Scientist: The target is a bacterial FHA domain-containing protein: MGAIQVLSGAAAGRTLDLNKDLTTIGKSGGDVAVVTRRPGGYYLTPVEGKPPMLNGRPMDAQAQPLCDHDIVEMAGVRLEFYLKA

The starting antibody Fv is: VH: DVQLQESGPSLVKPSQTLSLTCSVTGDPSKRGAWSWIRKFPGNRLEYMGYVLYSGEKEYNPSLKSRISITRDTSKNQYYLDLNSVTTEDTATYYCANLELEYWGQGTLVTVSA VL: DIVLTQSPATLSVTPGNSVSLSCRASQSIYDDLHWYQQKSHESPRLLIKAASTLESGIPSRFSGSGSGTDFTLSINSVETEDFGMYFCQQDLKLPYTFGGGTKLEIK

Predicted complex (target, then binder):
Amino acid sequence: MGAIQVLSGAAAGRTLDLNKDLTTIGKSGGDVAVVTRRPGGYYLTPVEGKPPMLNGRPMDAQAQPLCDHDIVEMAGVRLEFYLKA
Amino acid sequence: DVQLQESGPSLVKPSQTLSLTCSVTGDPSKRGAWSWIRKFPGNRLEYMGYVLYSGEKEYNPSLKSRISITRDTSKNQYYLDLNSVTTEDTATYYCANLELEYWGQGTLVTVSA
Amino acid sequence: DIVLTQSPATLSVTPGNSVSLSCRASQSIYDDLHWYQQKSHESPRLLIKAASTLESGIPSRFSGSGSGTDFTLSINSVETEDFGMYFCQQDLKLPYTFGGGTKLEIK
Repeated sequence: MGAIQVLSGAAAGRTLDLNKDLTTIGKSGGDVAVVTRRPGGYYLTPVEGKPPMLNGRPMDAQAQPLCDHDIVEMAGVRLEFYLKA
Repeated sequence: DVQLQESGPSLVKPSQTLSLTCSVTGDPSKRGAWSWIRKFPGNRLEYMGYVLYSGEKEYNPSLKSRISITRDTSKNQYYLDLNSVTTEDTATYYCANLELEYWGQGTLVTVSA
Repeated sequence: DIVLTQSPATLSVTPGNSVSLSCRASQSIYDDLHWYQQKSHESPRLLIKAASTLESGIPSRFSGSGSGTDFTLSINSVETEDFGMYFCQQDLKLPYTFGGGTKLEIK
């Protein structure tokens, strides 16, 4: 099962288990992305506002697979995606 | 403020295609993800599906042979096509954001000969 | 599909009294249960997100509780503006599903 940990900002250290088919990240009206849970793993898709940075590279509009320990940067906050045992 | 407005015909004949438009205003990014939901007579709500800015979409399996949700990104408009309608498709149709936090006003579509 | 069963179907209450509305899921949905209000000729309005989080702008007389399969929406001291339909909705799994609704009406 995948999870996200906040690495920076006021919420640093908080985690979110990705147990939903669709998980939204970010705030409505600002920058938003979605993580989809698929049979082959987890995917990150930009939805609203400025796209996230994935491992230091700006995303385009297409879904990108998330790999264990990937770093997502969004709205100035750094997040880590990881797989739980 | 993001606002959603459904538009399209209020009357559709059986066997035809129901086509609706969701127009999004007040969204400066013009990137978003939107859902379609319908409410039948008798207050039953049914989630129909979504489309992401990427073009990725998922449909309710009960509709997957008849439904198409598409997007024109230059107009910030989102479209619902439902093929081969019957009187059982009479409902109020809503568009909403992906998370279903805010909804359009809804449009009643009656399927009748 | 995850089935949400709401009870009662209709709840009659005198303004000023408190009520509780029930939503039961056919399988555990953790806290991924949301509550909506819909008045006549209006769109659904999100009240409670994730079982217990009150949306901005919603009066504090509304509250939600529960997790897993059993969820409750509570309204303390019902006001006349609260009458209408109430729906629960799950977003754990696609397709998202709604309960059949509870009509809150004046006694």

All structures and binding outcomes here are computed predictions, not laboratory measurements.

The first round, numbering each chain sequentially, is heavy Arg31Ser + heavy Tyr50Asp + light Tyr96Gln. Heavy Arg31 rests on target Pro51 and heavy Tyr50 on target Leu22, which light Tyr96 just grazes. Is the variant predicted to bind more tightly or more loosely than the parent sequence, our best so far?

Colleague: Far more loosely, with no reliable placement on the target. Replacing both rings beside target Leu22 with polar groups may strip its hydrophobic cover, though the three effects cannot be separated.

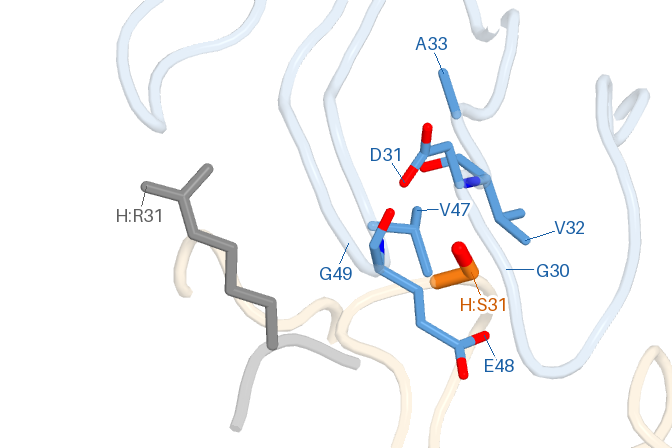
Heavy Arg31Ser is overlaid on the parent pose near target Val47, Glu48 and Gly49, with the old side chain gray, the new one orange and target residues blue. Here and below, any dashes link polar atoms that lie close in one sampled model; some don't hold up in repeat predictions, and the text doesn't count them.

Scientist: Heavy Tyr50 lies against target Leu22, and light Lys93 against target Asp21. Is heavy Tyr50Trp + light Lys93Gly harmful or helpful?

Colleague: Harmful, according to the prediction, and the binding arrangement becomes uncertain. Tryptophan might crowd its site, or glycine might make the light chain's CDR3 loop too flexible.

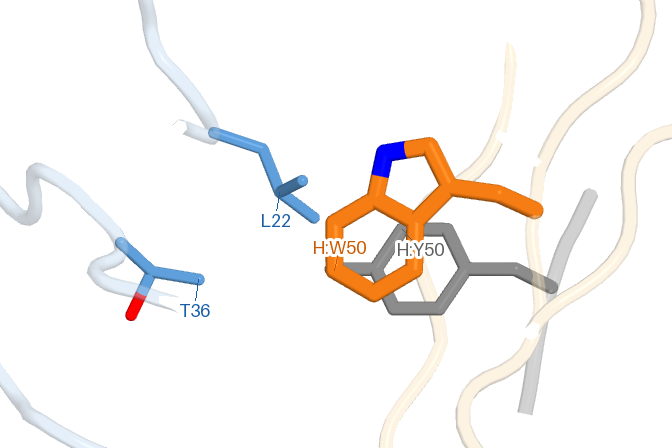
Heavy Tyr50Trp is shown with target Leu22 and Thr36.

Scientist: Next is heavy Leu98Tyr + heavy Glu99Ser + light Leu92Tyr. Heavy Leu98 contacts target Leu22, and heavy Glu99 touches and hydrogen-bonds to target Thr24. Light Leu92 sits against target Asn19 and Lys20, its backbone bonding to that of target Asp21. Does this variant bind more tightly?

Colleague: No, predicted binding is much weaker, and the new contacts cannot be assigned. Serine is probably too short to reach target Thr24, and the tyrosines may not fit where the leucines do.

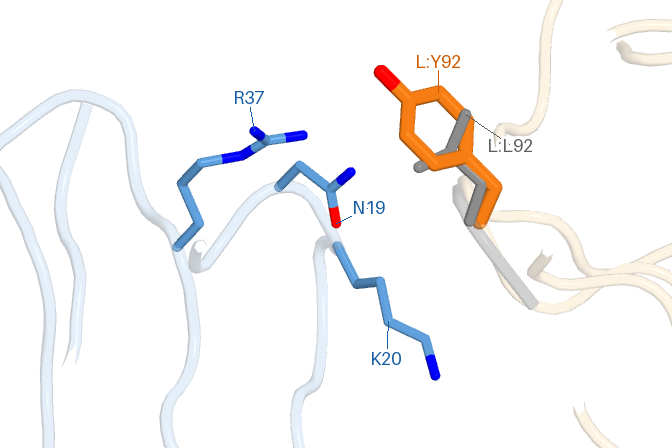
Light Leu92Tyr is overlaid on the parent pose beside target Asn19, Lys20 and Arg37.

Scientist: Light Tyr96 only brushes target Leu22. True or false: light Tyr96Ser alone would boost affinity.

Colleague: False; predicted affinity falls sharply, and no dependable pose emerges. Despite its marginal contact, the ring seems to matter, perhaps by filling space where the two antibody chains meet the target.

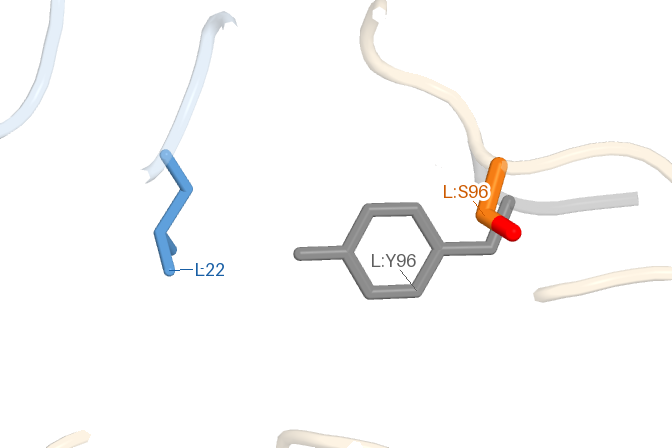
Light Tyr96Ser is shown beside target Leu22.

Scientist: Light Tyr96Arg replaces that same tyrosine at the edge of target Leu22. Tighter or looser than the parent sequence?

Colleague: Looser in the prediction, though less severely than with serine, and again the placement is unsettled. Arginine's length may replace some of the ring's bulk, but its charge is a poor match for leucine.

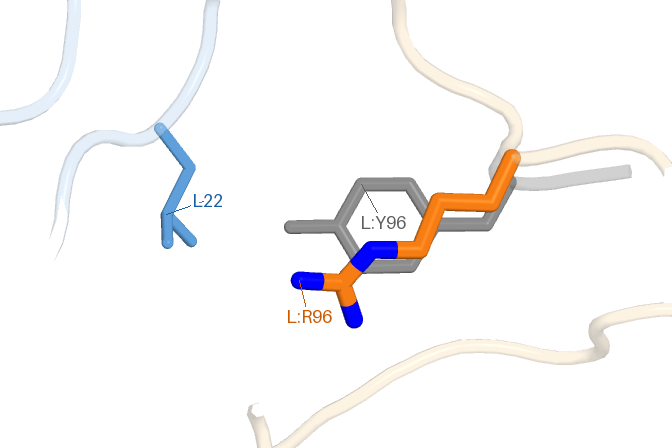
Light Tyr96Arg is shown beside target Leu22.

Scientist: Heavy Leu52 rests on target Thr45, heavy Tyr53 meets target Ala61, and heavy Tyr102 hydrogen-bonds to target Ser28. Does heavy Leu52Glu + heavy Tyr53Asn + heavy Tyr102Glu harm or help?

Colleague: It harms predicted binding greatly, leaving no trustworthy picture of the complex. The likely cost is lost nonpolar surface, plus two carboxylates that are hard to pull out of water. No single substitution can be blamed.

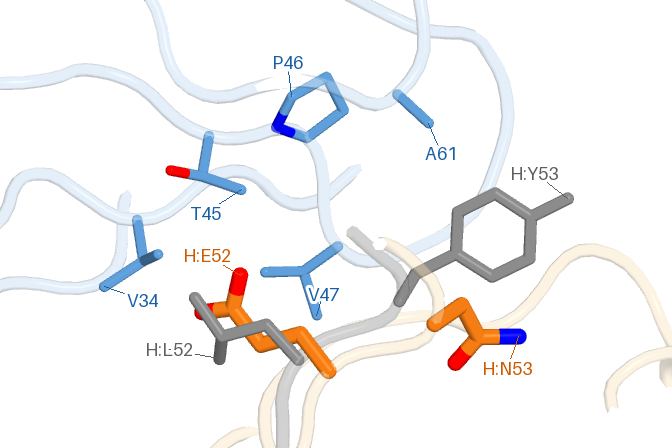
Heavy Leu52Glu + heavy Tyr53Asn are overlaid on the parent pose near target Thr45, Val47 and Ala61.

Scientist: Now heavy Glu58Tyr + light Leu92Asn. Heavy Glu58 has no consistent target contact, while light Leu92 lies against target Asn19 and Lys20 and shares a backbone hydrogen bond with target Asp21. Does the variant bind more tightly?

Colleague: Yes, it is predicted to, and it becomes the parent sequence. Light Asn92 keeps the bond to target Asp21 and adds one to the backbone of target Asn19. Heavy Tyr58 still has no steady partner, and light Lys93 now lies near the like charge of target Arg37. An amide plausibly suits this polar target loop better than leucine, although heavy Tyr58 could contribute indirectly.

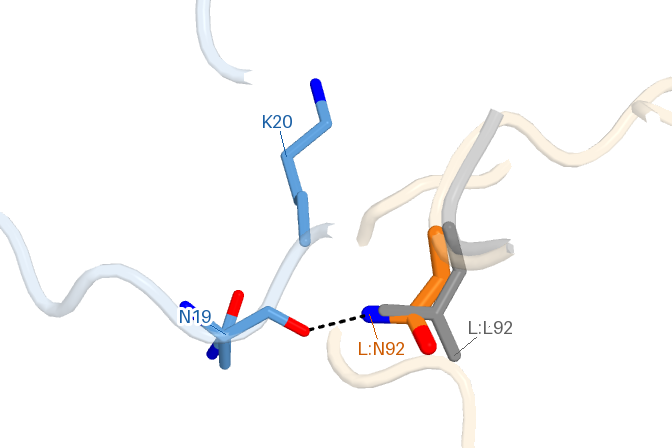
Light Leu92Asn is shown with target Asn19 and Lys20.

Scientist: So light Asn92 bonds to target Asn19 and Asp21, while light Tyr96 still skims target Leu22. True or false: light Asn92Asp + light Tyr96Lys would raise affinity.

Colleague: False; computed affinity drops steeply, and the binder finds no convincing position. Lysine puts a charge beside target Leu22, as arginine does, and aspartate may break the bond to target Asn19.

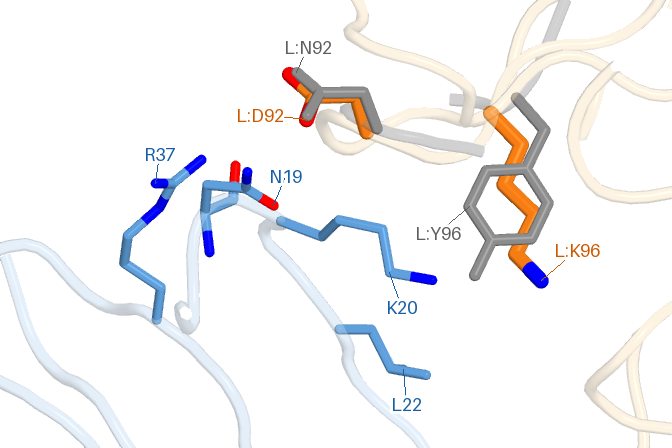
Light Asn92Asp + light Tyr96Lys are shown with target Asn19, Lys20, Leu22 and Arg37.

Scientist: Take light Asn92Asp alone, changing only the residue bonded to the backbone at target Asn19 and Asp21. Is that a tighter or a looser binder?

Colleague: Looser, as modelled. The backbone bond to target Asp21 survives, but the bond to target Asn19 disappears. Asparagine can donate a hydrogen bond to a backbone carbonyl and charged aspartate cannot, which probably explains the loss despite their similar shapes. The steeper drop in the previous round suggests that light Lys96 does additional harm.

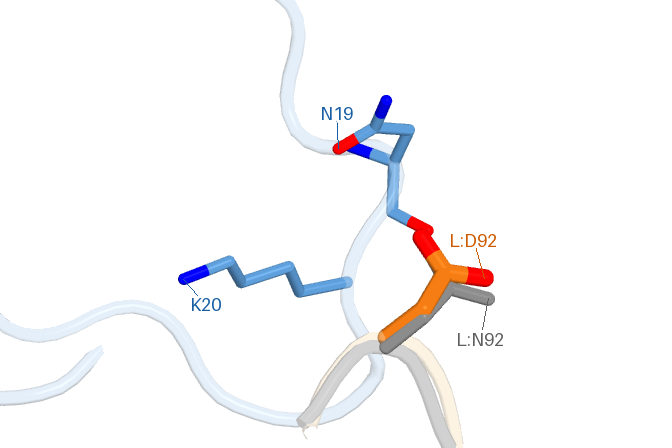
Light Asn92Asp is shown with target Asn19 and Lys20.

Scientist: Light Leu94 leans on target Asp21 and hydrogen-bonds to it through its own backbone. Is light Leu94Tyr harmful or helpful?

Colleague: Harmful to predicted binding, apparently. Both interactions persist, and heavy Tyr53 even regains a contact with target Ala61, so the contacts do not explain the decline.

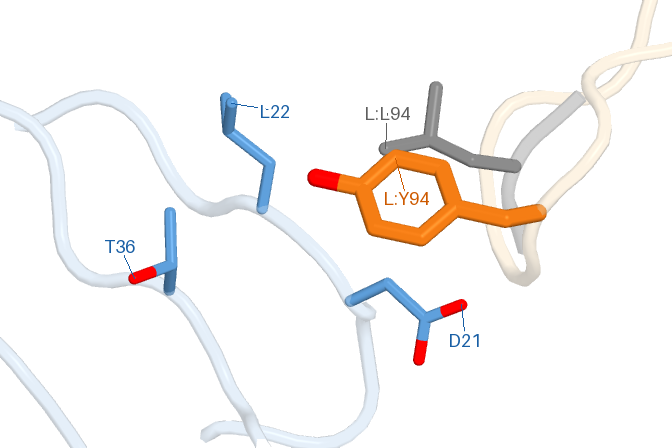
Light Leu94Tyr is shown with target Asp21, Leu22 and Thr36.

Scientist: Light Tyr96Trp changes the tyrosine that just reaches target Leu22. Does it bind more tightly than the parent sequence?

Colleague: Yes, modelled binding is tighter, and the substitution is carried forward. Light Trp96 now sits properly against target Leu22, while light Lys93 eases away from target Asp21. The larger ring probably closes a hydrophobic gap. That fits the losses with serine and arginine alone, and with glutamine and lysine in combinations, since none offers a broad aromatic face.

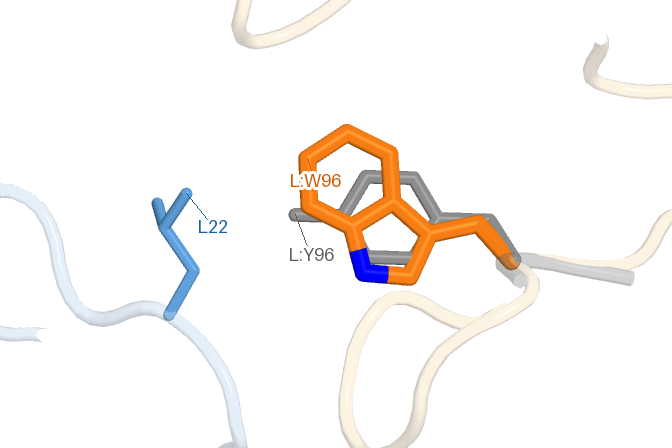
Light Tyr96Trp is shown beside target Leu22.

Scientist: Heavy Gly32 hydrogen-bonds to target Val47, backbone to backbone, and light Tyr30 rests on target Asn19. True or false: heavy Gly32Arg + light Tyr30Trp would boost affinity.

Colleague: False; expected affinity goes down. Heavy Arg32 lies against target Glu48 and forms a salt bridge with it, but the bond to target Val47 is lost. Light Trp30 keeps the contact with target Asn19. Glycine may allow a close approach to the target strand that is worth more than the salt bridge, though the tryptophan could also carry a cost.

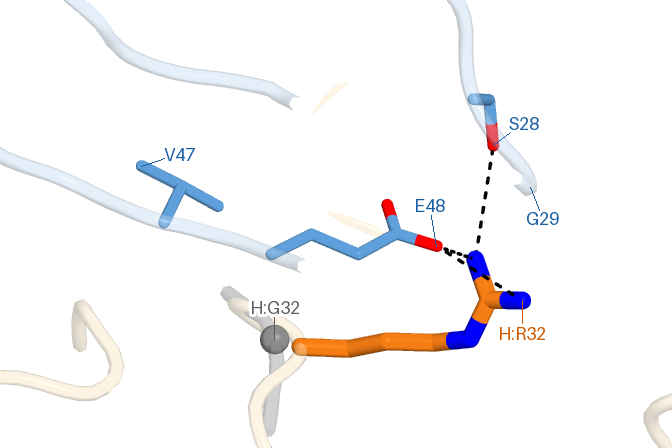
Heavy Gly32Arg is shown with target Ser28, Gly29, Val47 and Glu48.

Scientist: Light Lys93 now makes only glancing contact with target Asp21. Does light Lys93Tyr give a tighter or a looser binder?

Colleague: A much looser one, by prediction. Tyrosine touches target Asp21 just as faintly, so the contacts leave this large loss unexplained.

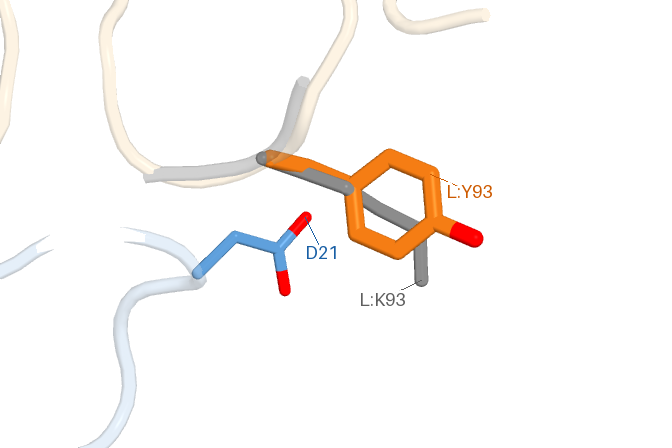
Light Lys93Tyr is shown beside target Asp21.

Scientist: Consider heavy Lys30Thr + heavy Ser54Asn + light Lys93Arg. Heavy Lys30 has no lasting target contact, heavy Ser54 grazes target Thr45 and Ala61, and light Lys93 brushes target Asp21. Harmful or helpful?

Colleague: Helpful, the prediction says, so all three enter the parent sequence. Heavy Asn54 settles against target Ala61 and hydrogen-bonds to its backbone. Light Arg93 bonds to the backbone of target Asn19, despite lying near the positive target Arg37, and heavy Thr30 makes no steady contact. Longer polar side chains seem to reach exposed backbone in two target loops, but the credit cannot be divided among the three.

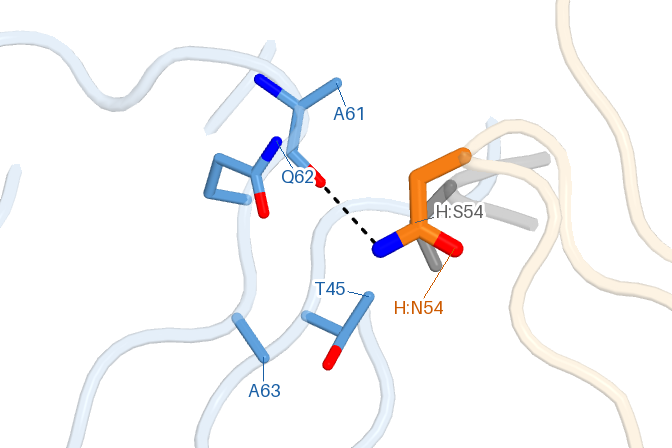
Heavy Ser54Asn is shown with target Thr45, Ala61, Gln62 and Ala63.

Scientist: Heavy Gly32 has its backbone bond to target Val47, heavy Tyr53 lightly touches that valine, and heavy Glu56 forms a salt bridge with target Arg38. Does heavy Gly32Leu + heavy Tyr53Asp + heavy Glu56Gln bind more tightly?

Colleague: No, predicted binding is weaker, and the binder shifts. Heavy Leu32 contacts target Thr24, Val32 and Val47 but loses the backbone bond. Heavy Asp53 sits near the similarly negative target Glu48, and heavy Gln56 trades the salt bridge for contact with target Thr45. Heavy Ser29 gains hydrogen bonds to target Ser28 and Gly29, heavy Asn54 leaves target Ala61 for the backbone of target Pro46, and heavy Asp27 moves away from target Glu48. The gains presumably fail to repay the lost bonds and new repulsion.

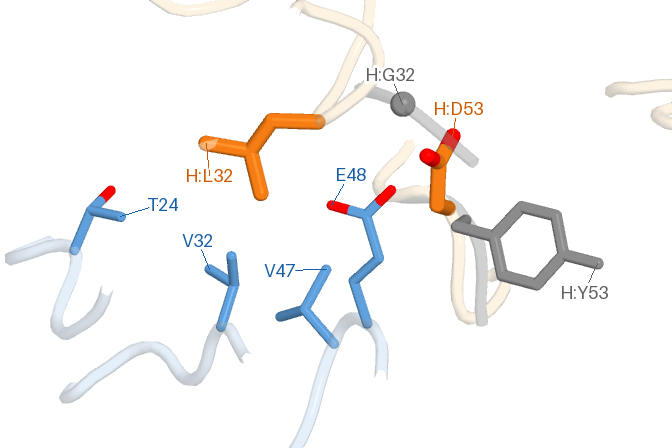
Heavy Gly32Leu + heavy Tyr53Asp are shown near target Thr24, Val32, Val47 and Glu48, with the parent overlaid on the new pose.

Scientist: Which design is best overall?

Colleague: The one carrying heavy Lys30Thr + heavy Ser54Asn + heavy Glu58Tyr + light Leu92Asn + light Lys93Arg + light Tyr96Trp. It is predicted to bind far better than the starting Fv, with moderate confidence in the interface.

Its sequence is: VH: DVQLQESGPSLVKPSQTLSLTCSVTGDPSTRGAWSWIRKFPGNRLEYMGYVLYNGEKYYNPSLKSRISITRDTSKNQYYLDLNSVTTEDTATYYCANLELEYWGQGTLVTVSA VL: DIVLTQSPATLSVTPGNSVSLSCRASQSIYDDLHWYQQKSHESPRLLIKAASTLESGIPSRFSGSGSGTDFTLSINSVETEDFGMYFCQQDNRLPWTFGGGTKLEIK

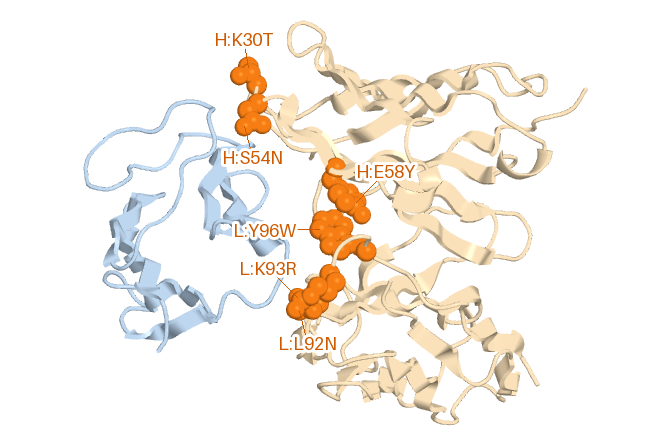
The final complex shows the target in pale blue and the binder in pale orange, with side chains that differ from the start as orange spheres.

Scientist: What does this target want from a binder?

Colleague: The predictions favor a hydrophobic cluster around target Leu22, built from heavy Tyr50, heavy Leu98 and a large aromatic at light 96, where tryptophan does best of those tried. At the target's loops they favor hydrogen-bond donors that reach the backbone: light Asn92 and Arg93 for target Asn19, and probably heavy Asn54 for target Ala61.

The favored design also keeps acids opposite the target's basic residues, with light Asp32 and Asp91 at target Lys20 and heavy Glu56 at target Arg38. Heavy Glu99 bonds to target Thr24, heavy Glu101 and Tyr102 bond to target Ser28, and heavy Leu52 covers target Thr45, though none of these is tested alone. Backbone bonds run from light Asn92 and Leu94 to target Asp21, and from heavy Gly32 to target Val47.

The predictions disfavor small or charged residues at light 96, aspartate at light 92, and tyrosine at light 93 or 94. Less certainly, since the evidence comes from combined substitutions, they disfavor bulk at heavy 32 and acids in place of the nonpolar and aromatic residues at heavy 50, 52 and 53.